User: How does a small helical binder cover a site where exposed greasy side chains sit among acids and bases? The target is an Imm26 family immunity protein from Gammaproteobacteria.

Target sequence: MPLKYKLGDIVKIRLSKAKLTYGQILNDASIRIFNTVSDSEVEIKVLEHTAIIFYSGVFDTCIVNGEWPIAGNLPFKNEEDSWAPPKYIQDVIHPEKFRIYHKGEMTSATKEQVSGLEKQVMRKPGELIKVLNTMFK

Starting 68-residue minibinder: SFFIEEFNKFILQQIKQIPEKELTVEVVKEKLYKIAKQYGIDVKEDLKDVREKVKKEFEEKGLPWDWD

In silico complex, binder last:
């Protein structure tokens, strides 16, 4: 039976045998990663004061199967904080066309307007773990 | 689930960007297969609900639908 989760839930992510980090479930099929790596569990209250280092779309496979167990829930500072930052999309048919994706909405944009934005990416859990291991070296 | 609902909405929004004069099964198919490749998912299994919603739109508009 797949596990249920909700907005603001904190998941524990094992990066390796000796490394743990934590993520928070966002509104738009995304997760944000706390800037903490440890060999032991961290109290959820500590995470309230921990900066966010990374945002990513992620398929919820490891959340629903319990490999990333839910460790608690934290409120967002405001509604805006519950969404990933703006990302860009390059049209898969017309590569000269761009859009900005933010808060579940797409808006036409120029190449200049998307300059400096990260590309909208949805990652499998294993792909996310690879990125995080590179980041937390 | 939360993820499925948000992902389907995201994909449907991209399909809605197709101009009506270009709205054919061939264009929808090309777009869905390219999106599926980009995200490492399967069109038939992972986008089934999206395909069903687009099919209903084609039927409502009287457009031919020749994609099982």

Expert: It has to bury nonpolar surface without stranding charges. The binder's first helix lays F3, F7 and F10 across the target, while its second covers target V92 and I93. All structures and outcomes here are computed, not measured. Each design is compared with its parent, the best so far.

User: What do S1A, F3L, Q17K and G40A do together?

Expert: Computed binding goes down sharply, with no reliable pose. In the parent, F3 packs against target A29, V58, F59 and D60, Q17 hydrogen-bonds to target R99, and the G40 backbone bonds to target K124. Lysine might repel R99, but no edit is isolated.

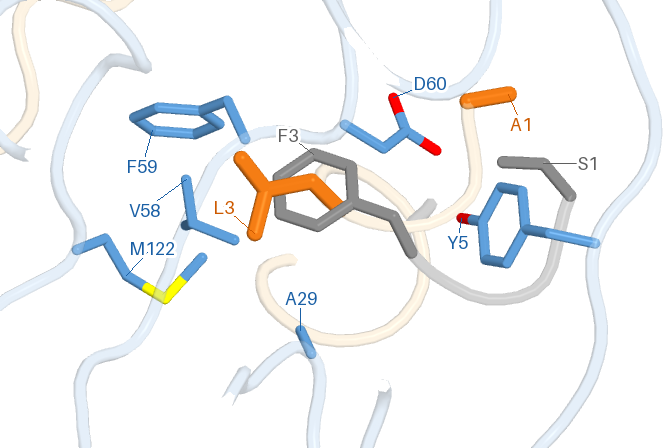
F3L and S1A, laid onto the parent's pose near target Y5, F59 and D60, with old side chains gray, new ones orange and target residues blue. These views use one predicted model apiece and draw its polar contacts as dashes; some don't hold up in repeat predictions, and the text doesn't count them.

User: And E6D, F10Y, Q14E and E22F?

Expert: Predicted binding is far weaker, and the binder's placement is uncertain. The parent's F10 nestles among target I89, Y101, M106 and Q120, where an added hydroxyl could be costly to bury, though the other edits may contribute.

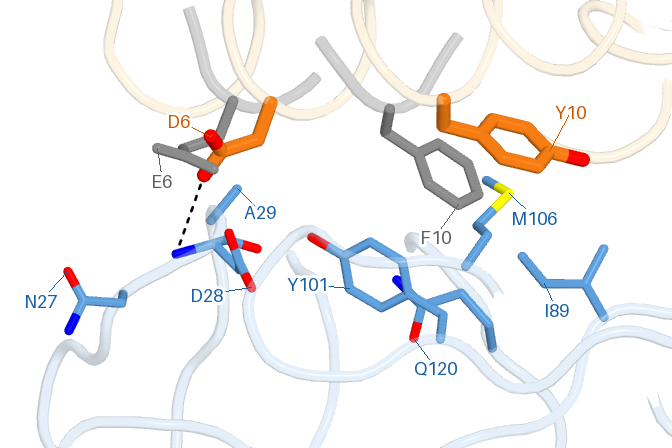
F10Y and E6D with target D28, I89, Y101 and M106.

User: What about F3K with Q13M?

Expert: Computed binding is essentially unchanged. K3 keeps only target Y5 of phenylalanine's partners. M13 trades a hydrogen bond to the target G104 backbone for broader packing, taking in Y101 and E105. Loss and gain may cancel, so the parent stays.

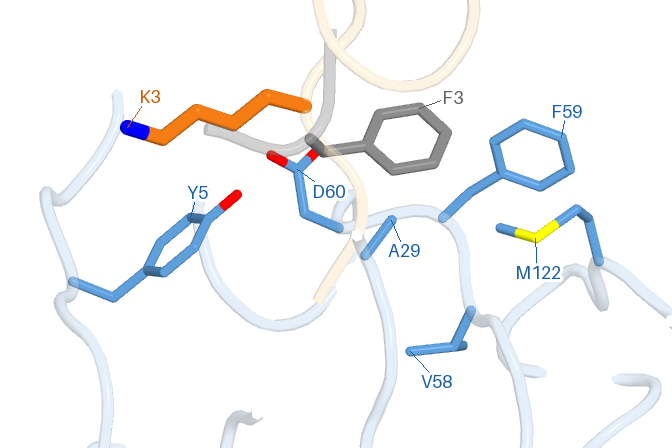
F3K with target Y5, A29, V58 and F59.

User: Suppose we combine E6R, Q13V and E30K?

Expert: That is predicted to destabilize the complex severely, leaving no dependable pose. The parent's E6 touches target D28, and its E30 touches target I93. Valine cannot make Q13's side-chain hydrogen bond and suits helices poorly, one possible cause.

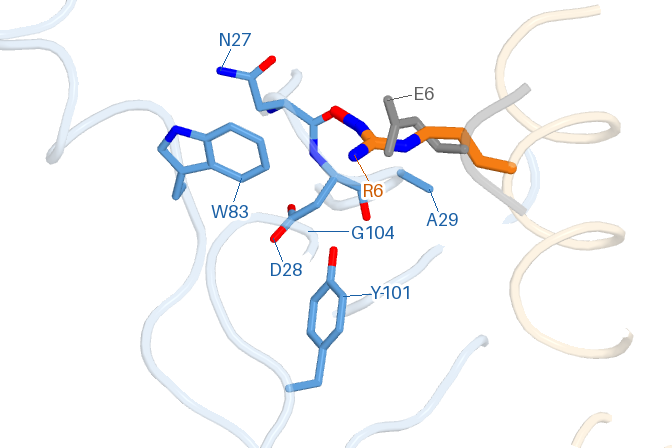
E6R with target N27, D28, A29 and W83.

User: F2I alone?

Expert: Predicted binding holds steady. F2 rests on target Y5 and N27, whereas isoleucine only grazes Y5 and D60, suggesting the ring adds little. The edit is not kept.

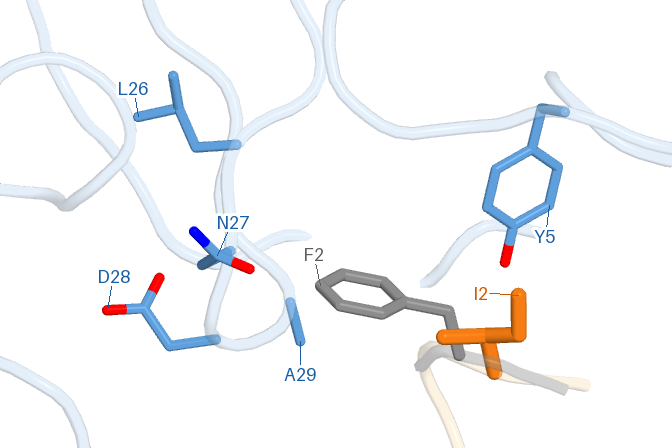
F2I with target Y5 and N27.

User: How about E30L and G40W?

Expert: This is a much poorer predicted binder, with no trustworthy placement. E30 had packed against target I93, and G40 had bonded to target K124. Tryptophan may not tolerate a loop shape that glycine allows, but E30L could also be responsible.

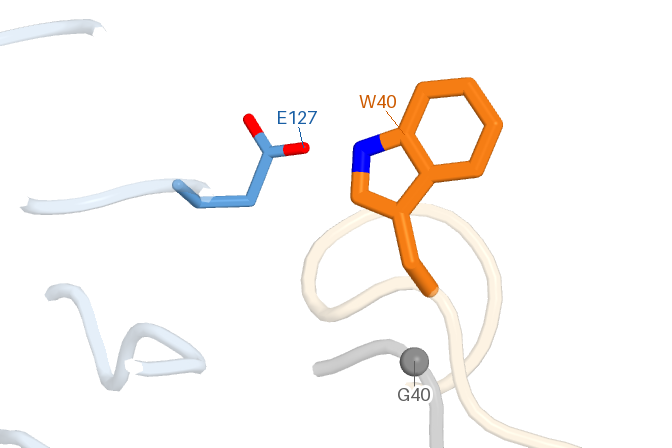
G40W with target E127.

User: What follows from E6Q, E22R and K34G?

Expert: Computed binding goes down, and the pose is unresolved. The parent's E6 contacts target D28, while E22 just brushes target H94. Glycine removes the side chain that covered target V92 and may loosen the second helix.

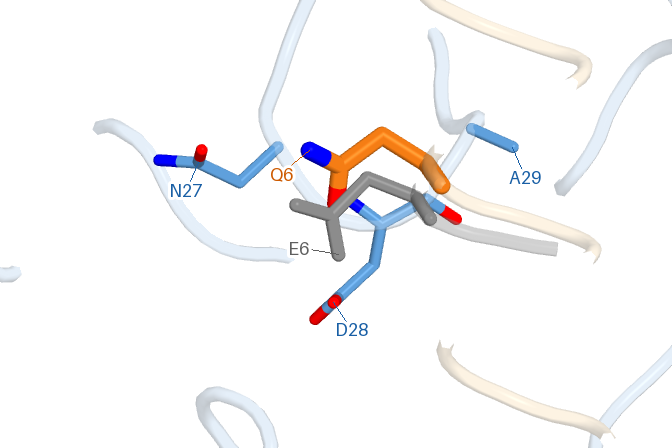
E6Q with target N27, D28 and A29.

User: And E6R paired with Q38E?

Expert: The pair is predicted to strengthen binding, and this design becomes the parent. R6 replaces an acid beside target D28, hydrogen-bonds to the target N27 backbone and packs against A29 and W83. E38 turns a glancing contact with target K119 into a salt bridge. Both charges suit their surroundings, so either may help. Evidently R6 is not harmful in every setting.

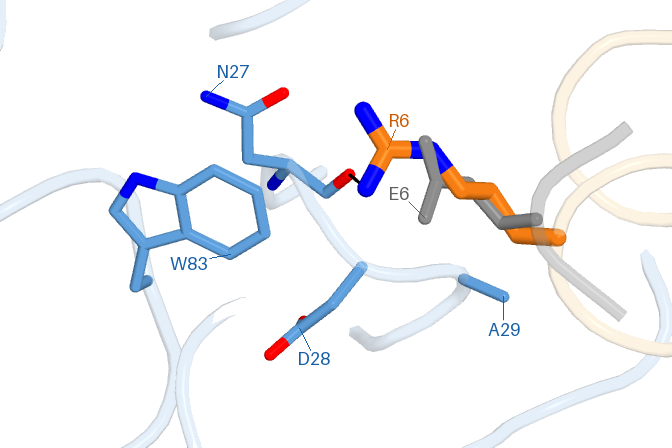
E6R with target N27, D28, A29 and W83.

User: What does F3L do by itself?

Expert: Predicted binding is stronger, so L3 is carried forward. Leucine gives up target S30 and V58 but keeps Y5, I25, A29, D60 and the backbone bond to Y5. Binder S1 gains a hydrogen bond to Y5, and binder F2 reaches target L7 and I25. The smaller side chain may let the helix tip settle better.

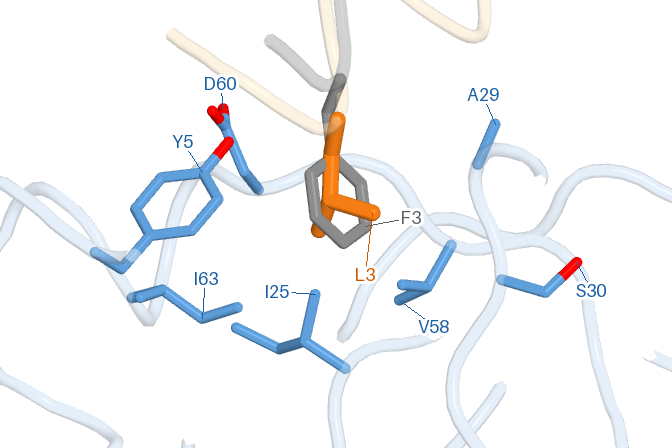
F3L with target Y5, I25, A29 and D60.

User: Now F2I, I4Q and I41V?

Expert: They are predicted to weaken binding. I2 loses target Y5 and I25, Q4 scarcely reaches target D60, where isoleucine packed, and V41 still meets target F59. Binder Y39 also slips off F59. Thinner packing is a plausible cause.

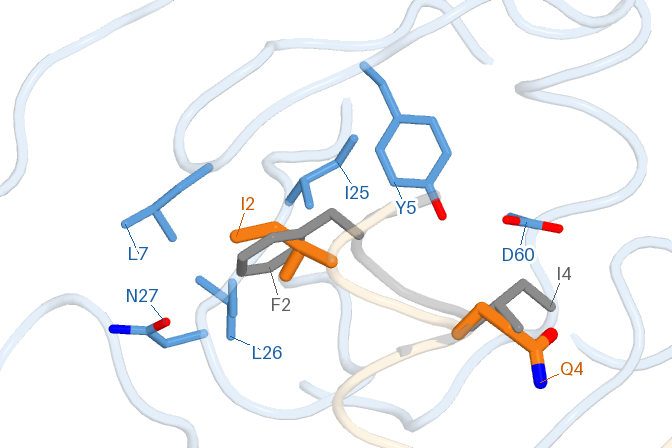
F2I and I4Q with target Y5, L7, I25 and D60.

User: What about F2I and I41V with V25F and I35L?

Expert: Computed binding goes up, and all four edits pass into the parent. I2 retains target Y5 and L7, L35 and V41 keep their partners, target V92 and F59, and F25 makes no lasting target contact. Some packing is gained elsewhere, but hydrogen bonds at the helix tip disappear, so the contacts give no clear explanation.

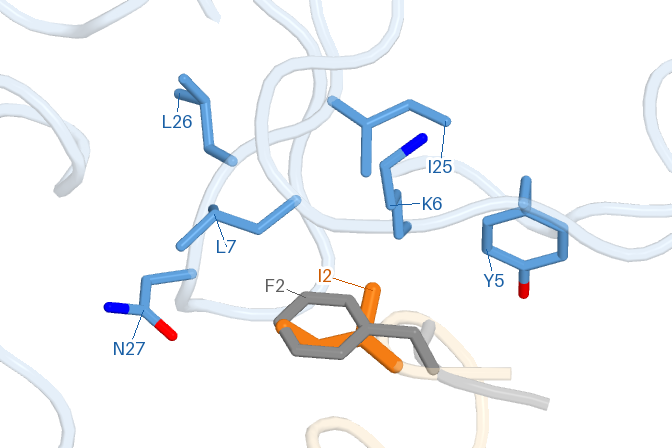
F2I with target Y5, L7, I25 and N27.

User: And L3Y, R6Q, Q14R and L35V?

Expert: This is a far poorer predicted binder, without a credible pose. Tyrosine may crowd L3's niche by target I25 and A29, glutamine may lose R6's bonds to target N27, and R14 would put a positive charge near target R99. Their effects cannot be separated.

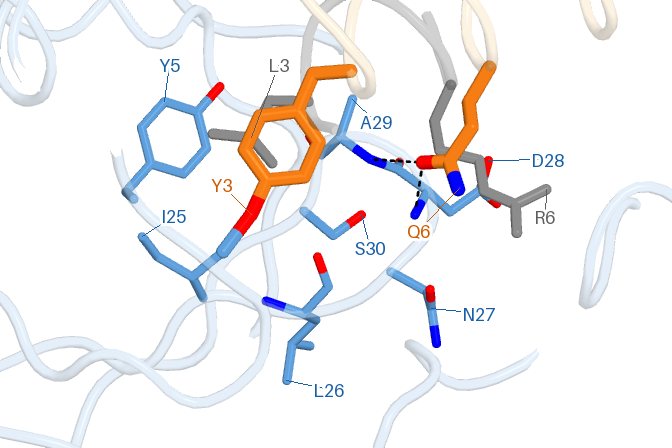
L3Y and R6Q with target Y5, I25, N27 and A29.

User: What happens with I4Q and V27M?

Expert: Computed binding barely moves, and neither edit is kept. Q4 loosens the contact with target D60, while position 27 has no persistent target partner before or after.

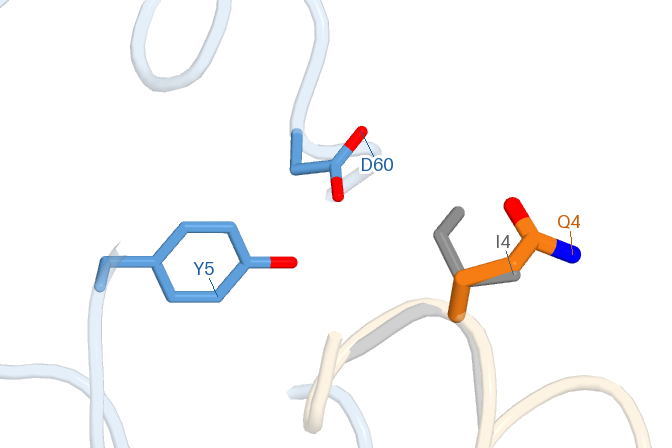
I4Q with target Y5 and D60.

User: R6K together with F7D?

Expert: Predicted binding is much weaker. K6 loses arginine's hydrogen bonds to target N27. D7 still lies against target F59 and M122, but now presses a charge onto nonpolar surface. That mismatch is a likely cause, though not isolated.

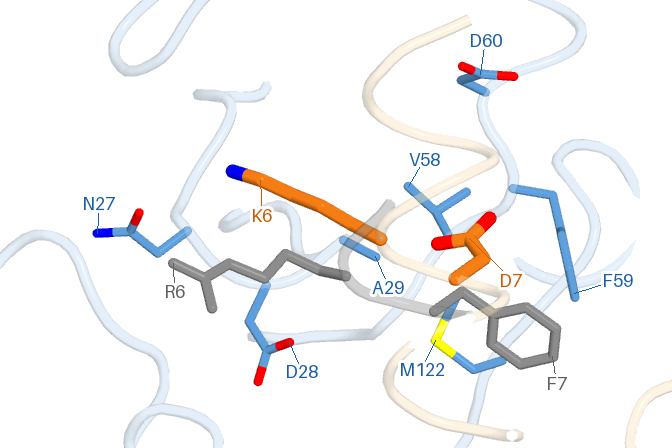
R6K and F7D with target N27, D28, F59 and M122.

User: And I4Q with E52K?

Expert: Predicted binding stays level, and the parent stands. Q4 again only skims target D60, and position 52, on the third helix, stays clear of the interface with either charge.

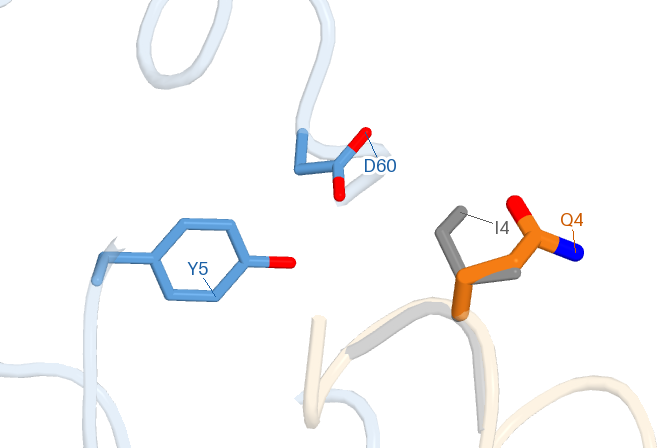
I4Q with target Y5 and D60.

User: How do F10Y, Q13Y and Q17D fare?

Expert: Computed binding goes down steeply. Y10 keeps phenylalanine's neighbors, and Y13 still bonds to the target G104 backbone. D17 gains a salt bridge with target R99 but approaches target D91. Repulsion or a buried hydroxyl might be responsible; the largely preserved contacts do not settle it.

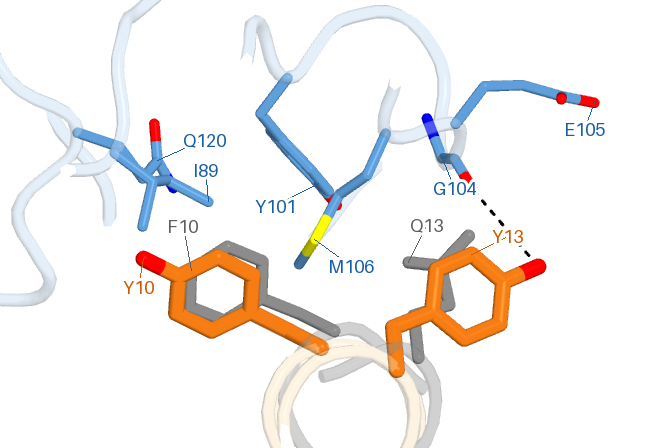
F10Y and Q13Y with target I89, Y101, G104 and M106.

User: What about L3A, R6K and Q14E?

Expert: They are predicted to stabilize the complex, and all are kept. A3 leaves leucine's niche, packs against target F59 and D60, and bonds to D60 through the backbone. K6 loses the bonds to target N27 but stays against D28 and A29. E14 keeps target M106 and adds a salt bridge with R99, despite nearby D91. The helix may be reseating, though no single edit can take the credit.

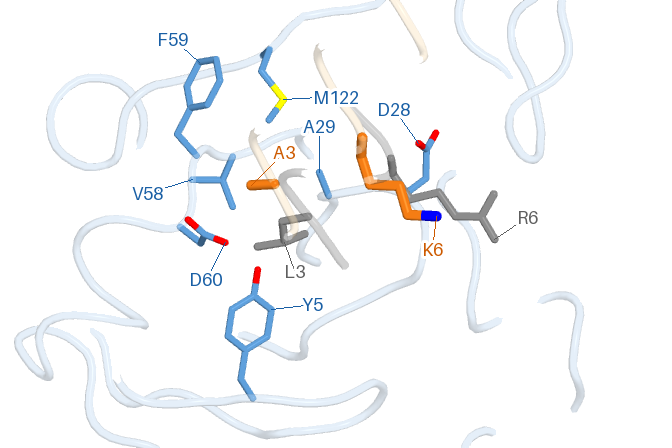
L3A and R6K with target D28, A29, F59 and D60.

User: Which design is best overall?

Expert: That last one, a far better predicted binder than the start, with a confidently modelled interface. It carries F2I, F3A, E6K, Q14E, V25F, I35L, Q38E and I41V.

Final sequence: SIAIEKFNKFILQEIKQIPEKELTFEVVKEKLYKLAKEYGVDVKEDLKDVREKVKKEFEEKGLPWDWD

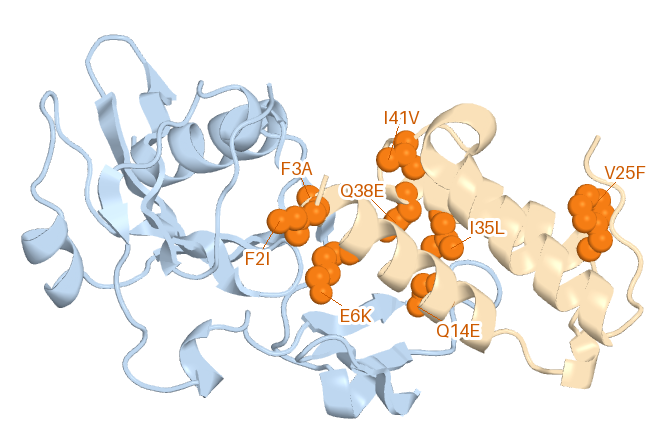
The final complex, with the target pale blue, the binder pale orange and side chains that differ from the start as orange spheres.

User: So what does this target want from a binder?

Expert: The predictions favor a nonpolar center: binder F7 against target F59 and M122, and binder F10 among target I89, Y101, M106 and Q120. Binder L35 covers target V92, and binder Y39 covers target V121 and M122. At binder position 3, leucine beats phenylalanine, the only gain traced to a single edit, and alanine also fits.

Around that center, they favor complementary charges: a base at binder position 6 near target D28, acids at 14 and 38 for target R99 and K119, and the retained K31 for target D91. Binder Q13 and G40 supply hydrogen bonds to target G104 and K124, while positions 2 and 4 look more tolerant.

The predictions argue against aspartate at binder position 7, tyrosine at 10, and replacing E30 or G40. Those warnings are tentative because each comes from combined edits, and F3L, E6R, R6K and Q14E all appear in both stronger and weaker predicted binders.